Design review of a nanobody against a transketolase C-terminal domain-containing protein

The nanobody covered a largely acidic surface on a transketolase C-terminal domain-containing protein from Bacillaceae. The site combined a loop rich in carboxylates, a helical stretch bearing glutamates, a tyrosine and a leucine, and a neighbouring strand with a phenylalanine. All structures and binding outcomes described here were predicted by computation, and none was measured.

Target sequence: MQLNDINLENHNYTLQKKYEEIKQNEARFDTYRTEDAEYFVVAYGTVSRICKNVIDAARKQGIKVGMIRPITLWPFPEQPFVEYRELAKSFLTVEMNTGQMVEDVRLAVNGRAPVSFFGRTGGVIPSQSEILEAIINLAGGEQ

Starting nanobody: QVQLQESGGGLVQPGGSLRLSCAASGTIVGIRRMGWYRQAPGKERELVASIASDGKTKYAESVEGRFTISRDNVKNTLYLQMNSLKPEDTAMYYCRDYKHFSWGQGTQVTVSS

The two are predicted to dock like this:
Amino acid sequence: MQLNDINLENHNYTLQKKYEEIKQNEARFDTYRTEDAEYFVVAYGTVSRICKNVIDAARKQGIKVGMIRPITLWPFPEQPFVEYRELAKSFLTVEMNTGQMVEDVRLAVNGRAPVSFFGRTGGVIPSQSEILEAIINLAGGEQ
Amino acid sequence: QVQLQESGGGLVQPGGSLRLSCAASGTIVGIRRMGWYRQAPGKERELVASIASDGKTKYAESVEGRFTISRDNVKNTLYLQMNSLKPEDTAMYYCRDYKHFSWGQGTQVTVSS
Repeated sequence: MQLNDINLENHNYTLQKKYEEIKQNEARFDTYRTEDAEYFVVAYGTVSRICKNVIDAARKQGIKVGMIRPITLWPFPEQPFVEYRELAKSFLTVEMNTGQMVEDVRLAVNGRAPVSFFGRTGGVIPSQSEILEAIINLAGGEQ
Repeated sequence: QVQLQESGGGLVQPGGSLRLSCAASGTIVGIRRMGWYRQAPGKERELVASIASDGKTKYAESVEGRFTISRDNVKNTLYLQMNSLKPEDTAMYYCRDYKHFSWGQGTQVTVSS
């Protein structure tokens, strides 16, 4: 192994560590009703505002559901998923696409809990009743 | 601004007991999901125990039956009672507020003969 090859490899490793530090420092998120949640909705933007109302409705039915709301999508805020994956019964992403954020969530959860997806495309906004049904199915699927 | 101050660590023989405390300010322990994590040398931080705002608890498999998480809402303090301690429990122990996701300085627990 040439000295230049060793130095390049060490430099690339250092850059990767620095990149990961920047990602963790710049990734932002907030949470809604996660203090006693057993199920976690994941949503951002306009959809997340709809999900707040749906979570309140699901809670009236006895489902302890909360939300993790990424504020930045790149870098993706992995921290809450890494920590909640040991506590959650499952996660549900709600998106206006065919499943983009769900892949980031699955990677961060790393198989420690089920991750489900509900999405609409073509600019269609998911309705409150569609999201509520998805949450009810999520909570009922284990029982 | 949240401040979490851990205490109660120390050196103890195998089979012994310790009680860790976490005094909190800037957050209300009784309405938050709180937890204890630990980090042994050369290992990643791992969840030890958590308590949800509704009082439900969860424990790592390695400590279940030996450790008990609790809180005192009057003192705004989180506790970890650690019984039947083993050398494998040697680590820095950290208190965690799941709303603000910040760490304190930790308290060292060392279990050795």

Residues were numbered sequentially along each chain, not by an antibody scheme. The binder's CDR1 and CDR2 met the target loop from Thr34 to Glu38, while CDR3 lay against target Phe29 and the helical stretch from Gln79 to Leu87. Each mutant was made from the best design so far and compared with it.

Mutant 1. In CDR1, Arg32 was changed to Tyr and Arg33 to Met. Arg32 had formed a salt bridge with target Glu35. Arg33 had hydrogen-bonded to the target backbone at Thr34 and Ala37 and rested against Glu35, Tyr84 and Leu87. The mutant ranked far worse, with no reliable binding pose. Removing two positive charges beside an acidic loop was a likely cause.

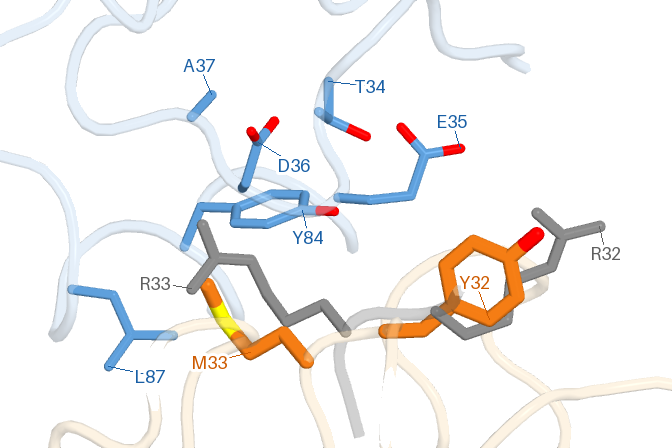
Arg32 to Tyr and Arg33 to Met near target Thr34, Glu35, Ala37 and Tyr84, with old side chains gray, new ones orange and target residues blue. Here and below, any dashes link polar atoms that lie close in one sampled model; the text counts only contacts that most of the models share.

Mutant 2. Arg33 to Ile replaced the side chain that bonded to the target loop's backbone, and Arg96 to Tyr replaced the CDR3 salt-bridge partner of target Glu83. Predicted affinity was far lower, and the binder could not be placed with confidence. Lost charge pairing may again have been responsible, though the two effects could not be separated.

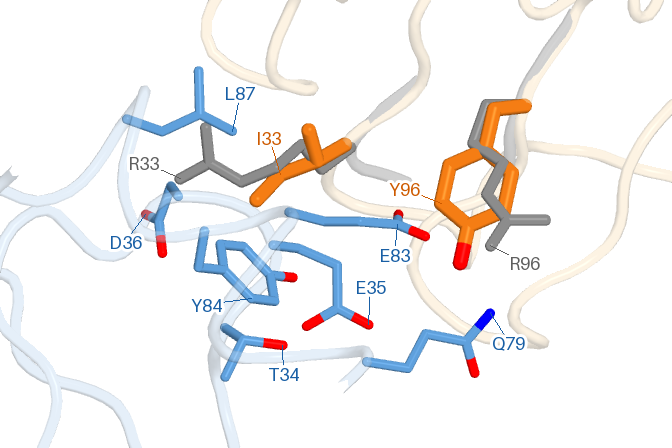
Arg33 to Ile and Arg96 to Tyr, overlaid on the earlier pose near target Glu35, Glu83 and Tyr84.

Mutant 3. Asp54 to Thr in CDR2 came with Tyr98 to Phe in CDR3. Asp54 had paired with target Lys64 while lying against the like-charged Asp36, and Tyr98 had contacted target Glu83, Tyr84 and Leu87. The pair ranked far worse and gave no dependable complex. Either the lost salt bridge or the missing hydroxyl could have mattered.

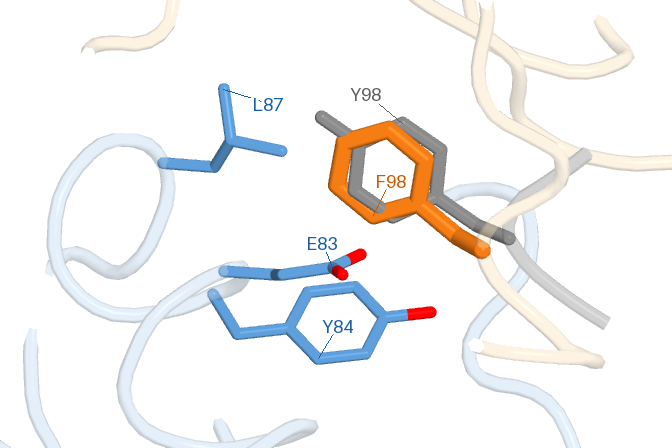
Tyr98 to Phe beside target Glu83, Tyr84 and Leu87.

Mutant 4. Ser53 was changed to Tyr and Asp54 to Asn, both in CDR2. Ser53 had nestled against target Glu35 and hydrogen-bonded to its backbone, next to the bridge from Asp54 to target Lys64. Predicted affinity fell steeply, leaving the pose unresolved. A bulky ring may have crowded the loop, and a neutral amide could not supply a salt bridge.

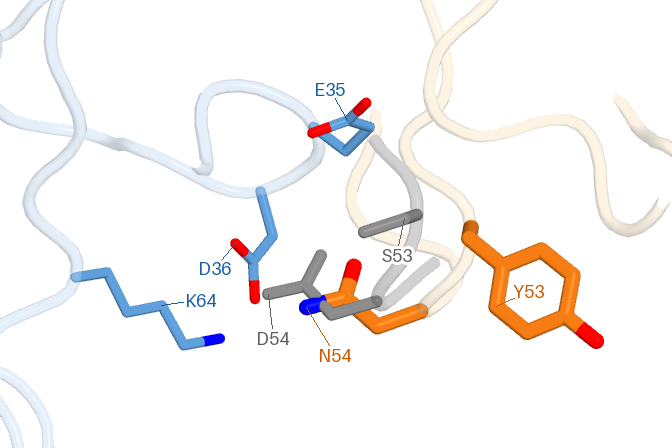
Ser53 to Tyr and Asp54 to Asn, overlaid on the earlier pose near target Glu35, Asp36 and Lys64.

Mutant 5. Ser53 to Asn and Tyr98 to Leu altered the contacts with target Glu35 and with the helical stretch, respectively. This mutant ranked far worse, and no convincing pose emerged. Position 53 may have needed serine's small hydroxyl side chain, or position 98 a flat ring.

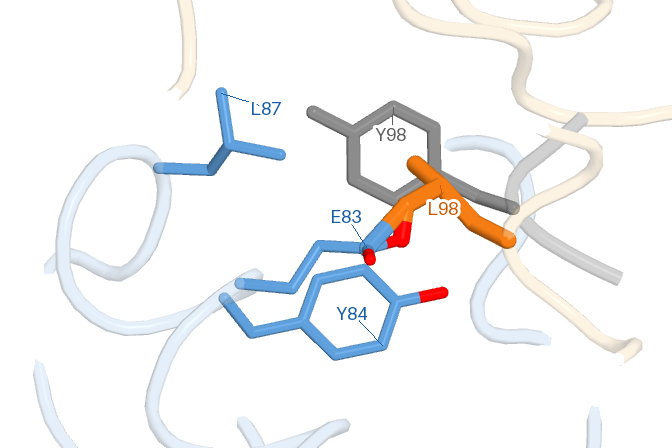
Tyr98 to Leu beside target Glu83, Tyr84 and Leu87.

Mutant 6. Tyr98 to Phe was made alone, on the ring that had touched target Glu83, Tyr84 and Leu87. It ranked better and became the best design so far. Phe98 kept the contacts with Tyr84 and Leu87, and binder Lys99 gained a hydrogen bond to target Thr31. The less polar ring probably suited this hydrophobic patch. The result also implicated Asp54 to Thr, alone or in combination, in the outcome of mutant 3.

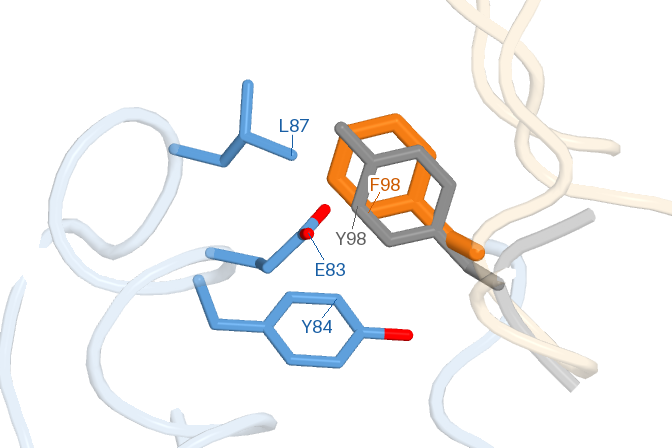
Tyr98 to Phe facing target Glu83, Tyr84 and Leu87.

Mutant 7. Phe98, which had leaned on target Tyr84 and Leu87, was changed to His. Predicted affinity was much lower, with no trustworthy placement of the binder. Aromatic character alone seemed insufficient, perhaps because histidine's ring was too small and polar for the patch.

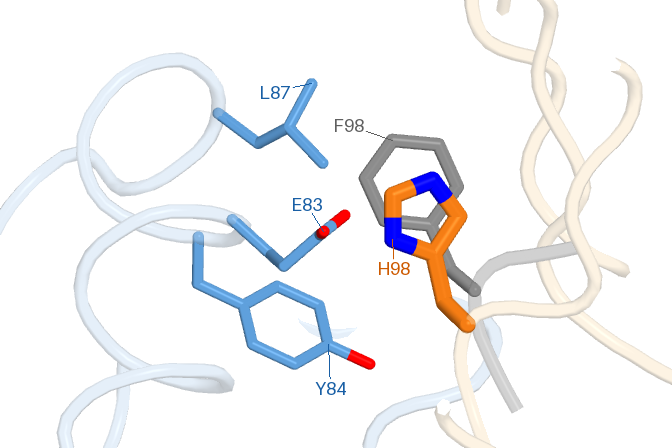
Phe98 to His beside target Glu83, Tyr84 and Leu87.

Mutant 8. Ile28 to Asp in CDR1 was combined with Phe101 to Leu in CDR3. Ile28 had made no consistent target contact, whereas Phe101 had spanned target Phe29, Gln79, Pro80 and Glu83. The mutant ranked better, and both changes joined Phe98 in the best design so far. Asp28 likewise found no steady partner, Leu101 touched only Phe29, and binder Tyr37 lost a hydrogen bond to target Glu83. These contacts did not explain the gain, and neither change could be credited alone.

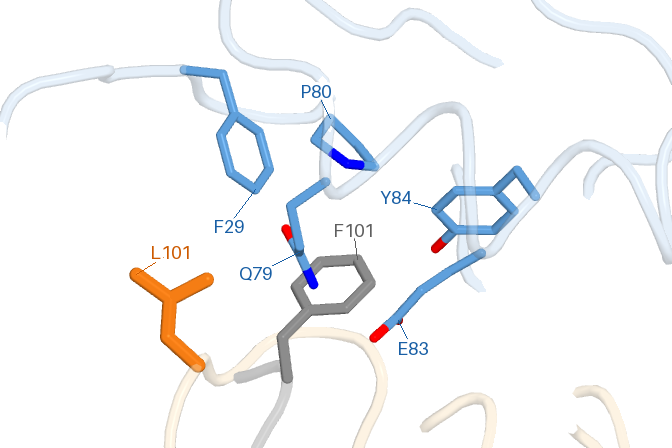
Phe101 to Leu among target Phe29, Gln79, Pro80, Glu83 and Tyr84.

Mutant 9. Lys58 in CDR2 was changed to Val and Leu101 back to Phe. Lys58 had hydrogen-bonded to the backbone of target Glu86 and lain along Leu87, while Leu101 had touched target Phe29. Predicted affinity was lower. Val58 kept only the Leu87 contact, Phe101 spread over target Phe29, Gln79, Pro80, Glu83 and Tyr84, and the bond from binder Tyr37 to Glu83 returned. The extra contacts evidently did not offset a cost from the lost lysine, the larger ring or both.

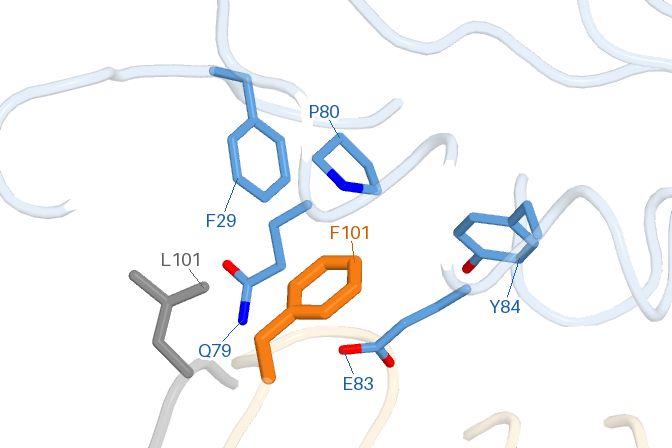
Leu101 to Phe among target Phe29, Gln79, Pro80, Glu83 and Tyr84.

Mutant 10. Arg33 to Asp was paired with Lys99 to Arg in CDR3. Arg33 had reached both the target's loop backbone and its helical patch, while Lys99 by then only grazed target Thr31 and Glu35. The mutant ranked far worse and lacked a reliable pose. Putting a carboxylate beside the acidic loop seemed the likelier cause, although it was not tested alone.

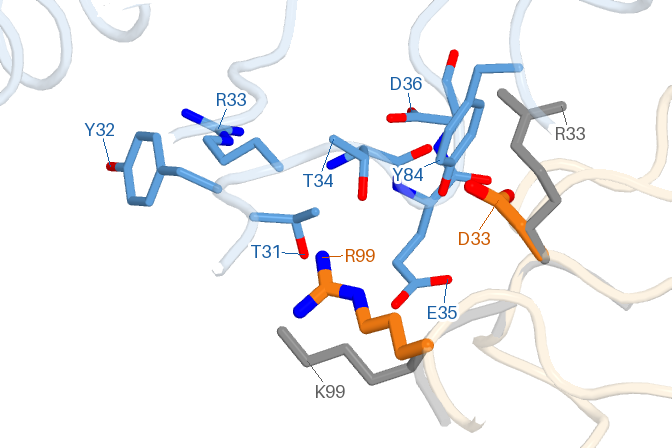
Binder Arg33 to Asp and Lys99 to Arg, overlaid on the earlier pose near target Thr31, Thr34, Glu35 and Asp36.

Mutant 11. Lys56 in CDR2 was changed to Thr and Leu101 to Asn. Lys56 had formed a salt bridge with target Glu38 near the like-charged Lys64, and Leu101 had rested on target Phe29. The combination ranked worse. Thr56 only brushed Lys64, Asn101 hydrogen-bonded to target Gln79, and binder Tyr37 regained its bond to target Glu83. The new hydrogen bonds were apparently a poor exchange for a salt bridge and a hydrophobic contact.

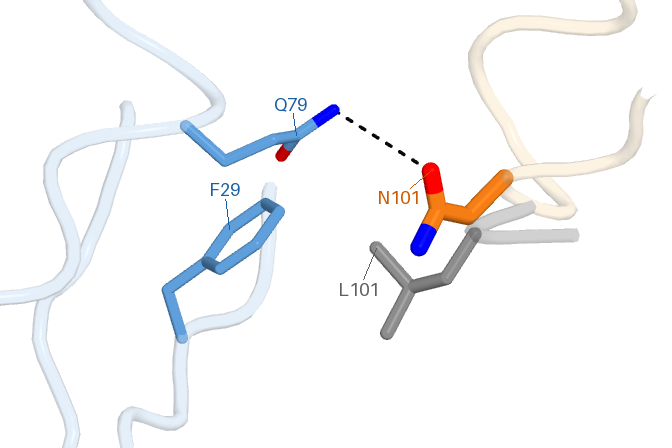
Leu101 to Asn near target Phe29 and Gln79.

Mutant 12. Arg96, the salt-bridge partner of target Glu83, was changed to Ser. Predicted affinity dropped sharply, and the binder's position became uncertain. This single change suggested that a long, positive side chain was needed to reach Glu83, consistent with mutant 2.

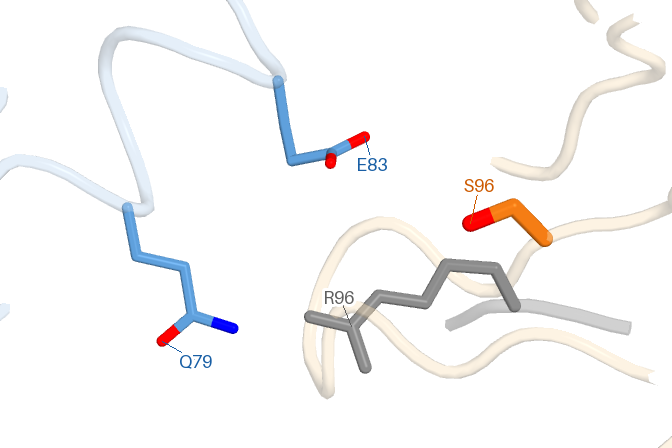
Arg96 to Ser near target Gln79 and Glu83.

Mutant 13. Arg32, which had paired with target Glu35, was changed to Gly. The result ranked far worse, without a credible complex. Loss of the salt bridge probably mattered, as it may have in mutant 1, and glycine could also have loosened CDR1.

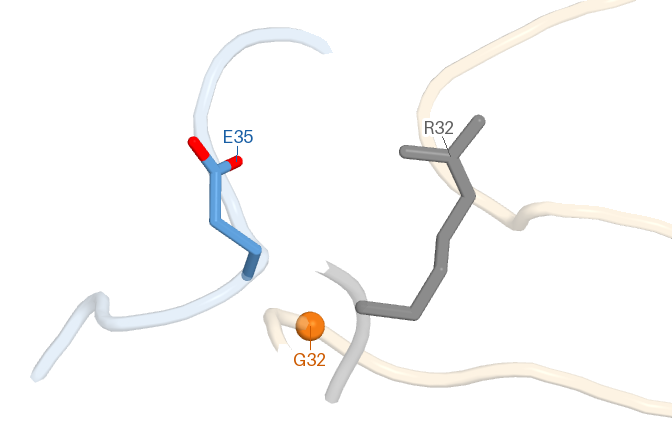
Arg32 to Gly beside target Glu35.

Mutant 14. Phe98 to Ile replaced a ring that, in the best design so far, touched target Glu83 as well as Tyr84 and Leu87. Far lower predicted affinity followed, with no settled pose. Hydrophobicity alone seemed insufficient, as a branched side chain probably could not reproduce the ring's flat packing.

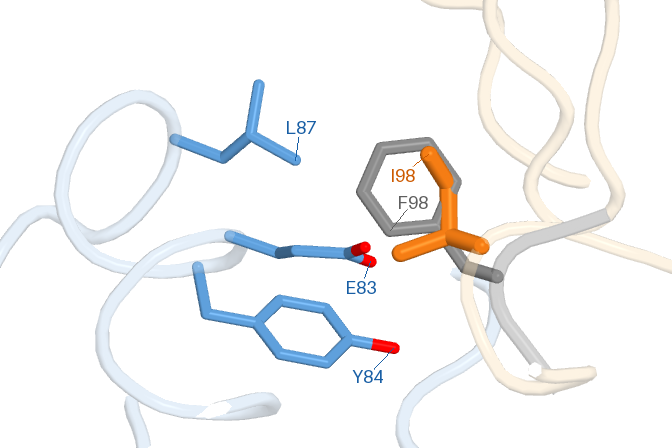
Phe98 to Ile, overlaid on the earlier pose beside target Glu83, Tyr84 and Leu87.

Mutant 15. Arg33 was changed to Met and Ser53 to Arg. Both original residues had hydrogen-bonded to the backbone of the target's acidic loop. The mutant ranked far worse and could not be confidently positioned. Net charge was unchanged, which suggested that the placement of the charge and the local fit mattered.

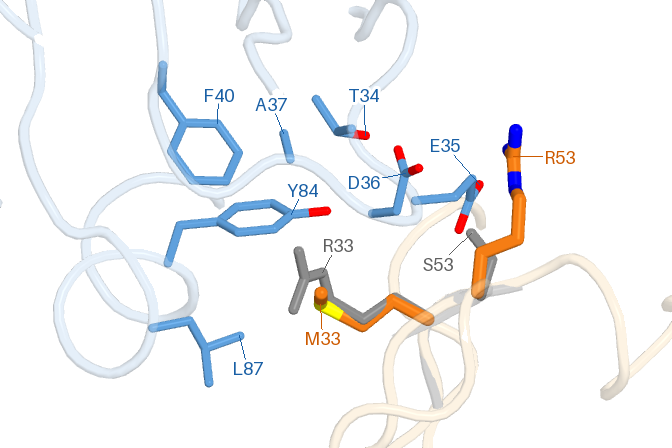
Arg33 to Met and Ser53 to Arg, overlaid on the earlier pose near target Thr34, Glu35, Asp36 and Ala37.

Mutant 16. Ser53, against target Glu35, was changed to Gly, and Phe98, on the helical patch, back to Tyr. Predicted affinity was far lower, and no dependable pose was found. Tyr98 had supported a pose in the starting design, so losing serine's side chain probably added to the cost of restoring the ring's hydroxyl.

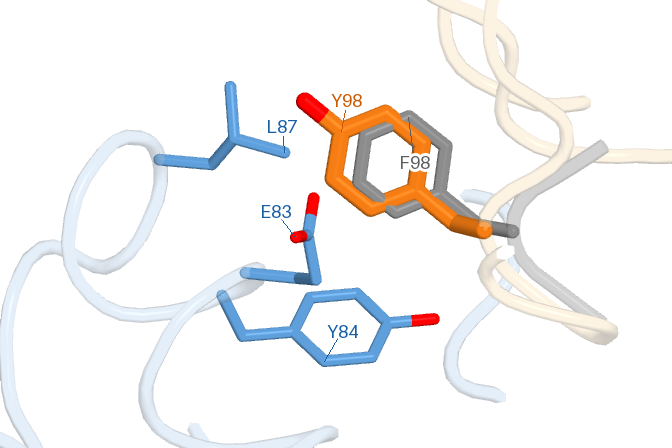
Phe98 to Tyr beside target Glu83, Tyr84 and Leu87.

The best design overall was mutant 8, carrying Ile28 to Asp, Tyr98 to Phe and Phe101 to Leu. It ranked far better than the start, and its interface was predicted with moderate confidence.

Final nanobody: QVQLQESGGGLVQPGGSLRLSCAASGTDVGIRRMGWYRQAPGKERELVASIASDGKTKYAESVEGRFTISRDNVKNTLYLQMNSLKPEDTAMYYCRDFKHLSWGQGTQVTVSS

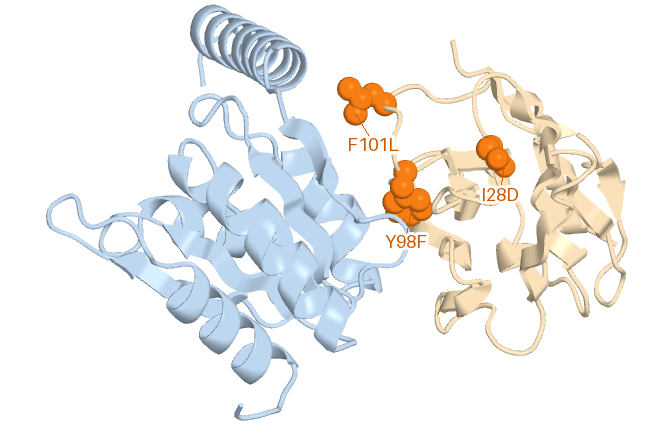
The whole final complex, with the target pale blue, the binder pale orange and side chains that differ from the start as orange spheres.

Against this target, the predictions favored well-placed positive side chains around a small hydrophobic contact. Single changes gave the clearest support to binder Arg32 opposite target Glu35, Arg96 opposite target Glu83, and Phe98 on target Tyr84 and Leu87. At position 98, Tyr ranked worse than Phe, and His and Ile far worse.

Paired changes gave less direct support to binder Arg33 and Ser53 for hydrogen bonds to the loop backbone, Asp54 and Lys56 for salt bridges to target Lys64 and Glu38, and Lys58 for the backbone of target Glu86. A modest hydrophobic residue, Leu101, appeared to suit target Phe29, though its benefit was never separated from that of binder Asp28. The predictions disfavored removing or reversing the interface charges and replacing Ser53 with either a larger residue or glycine, and extra contacts around position 101 did not make up for giving up a CDR2 lysine.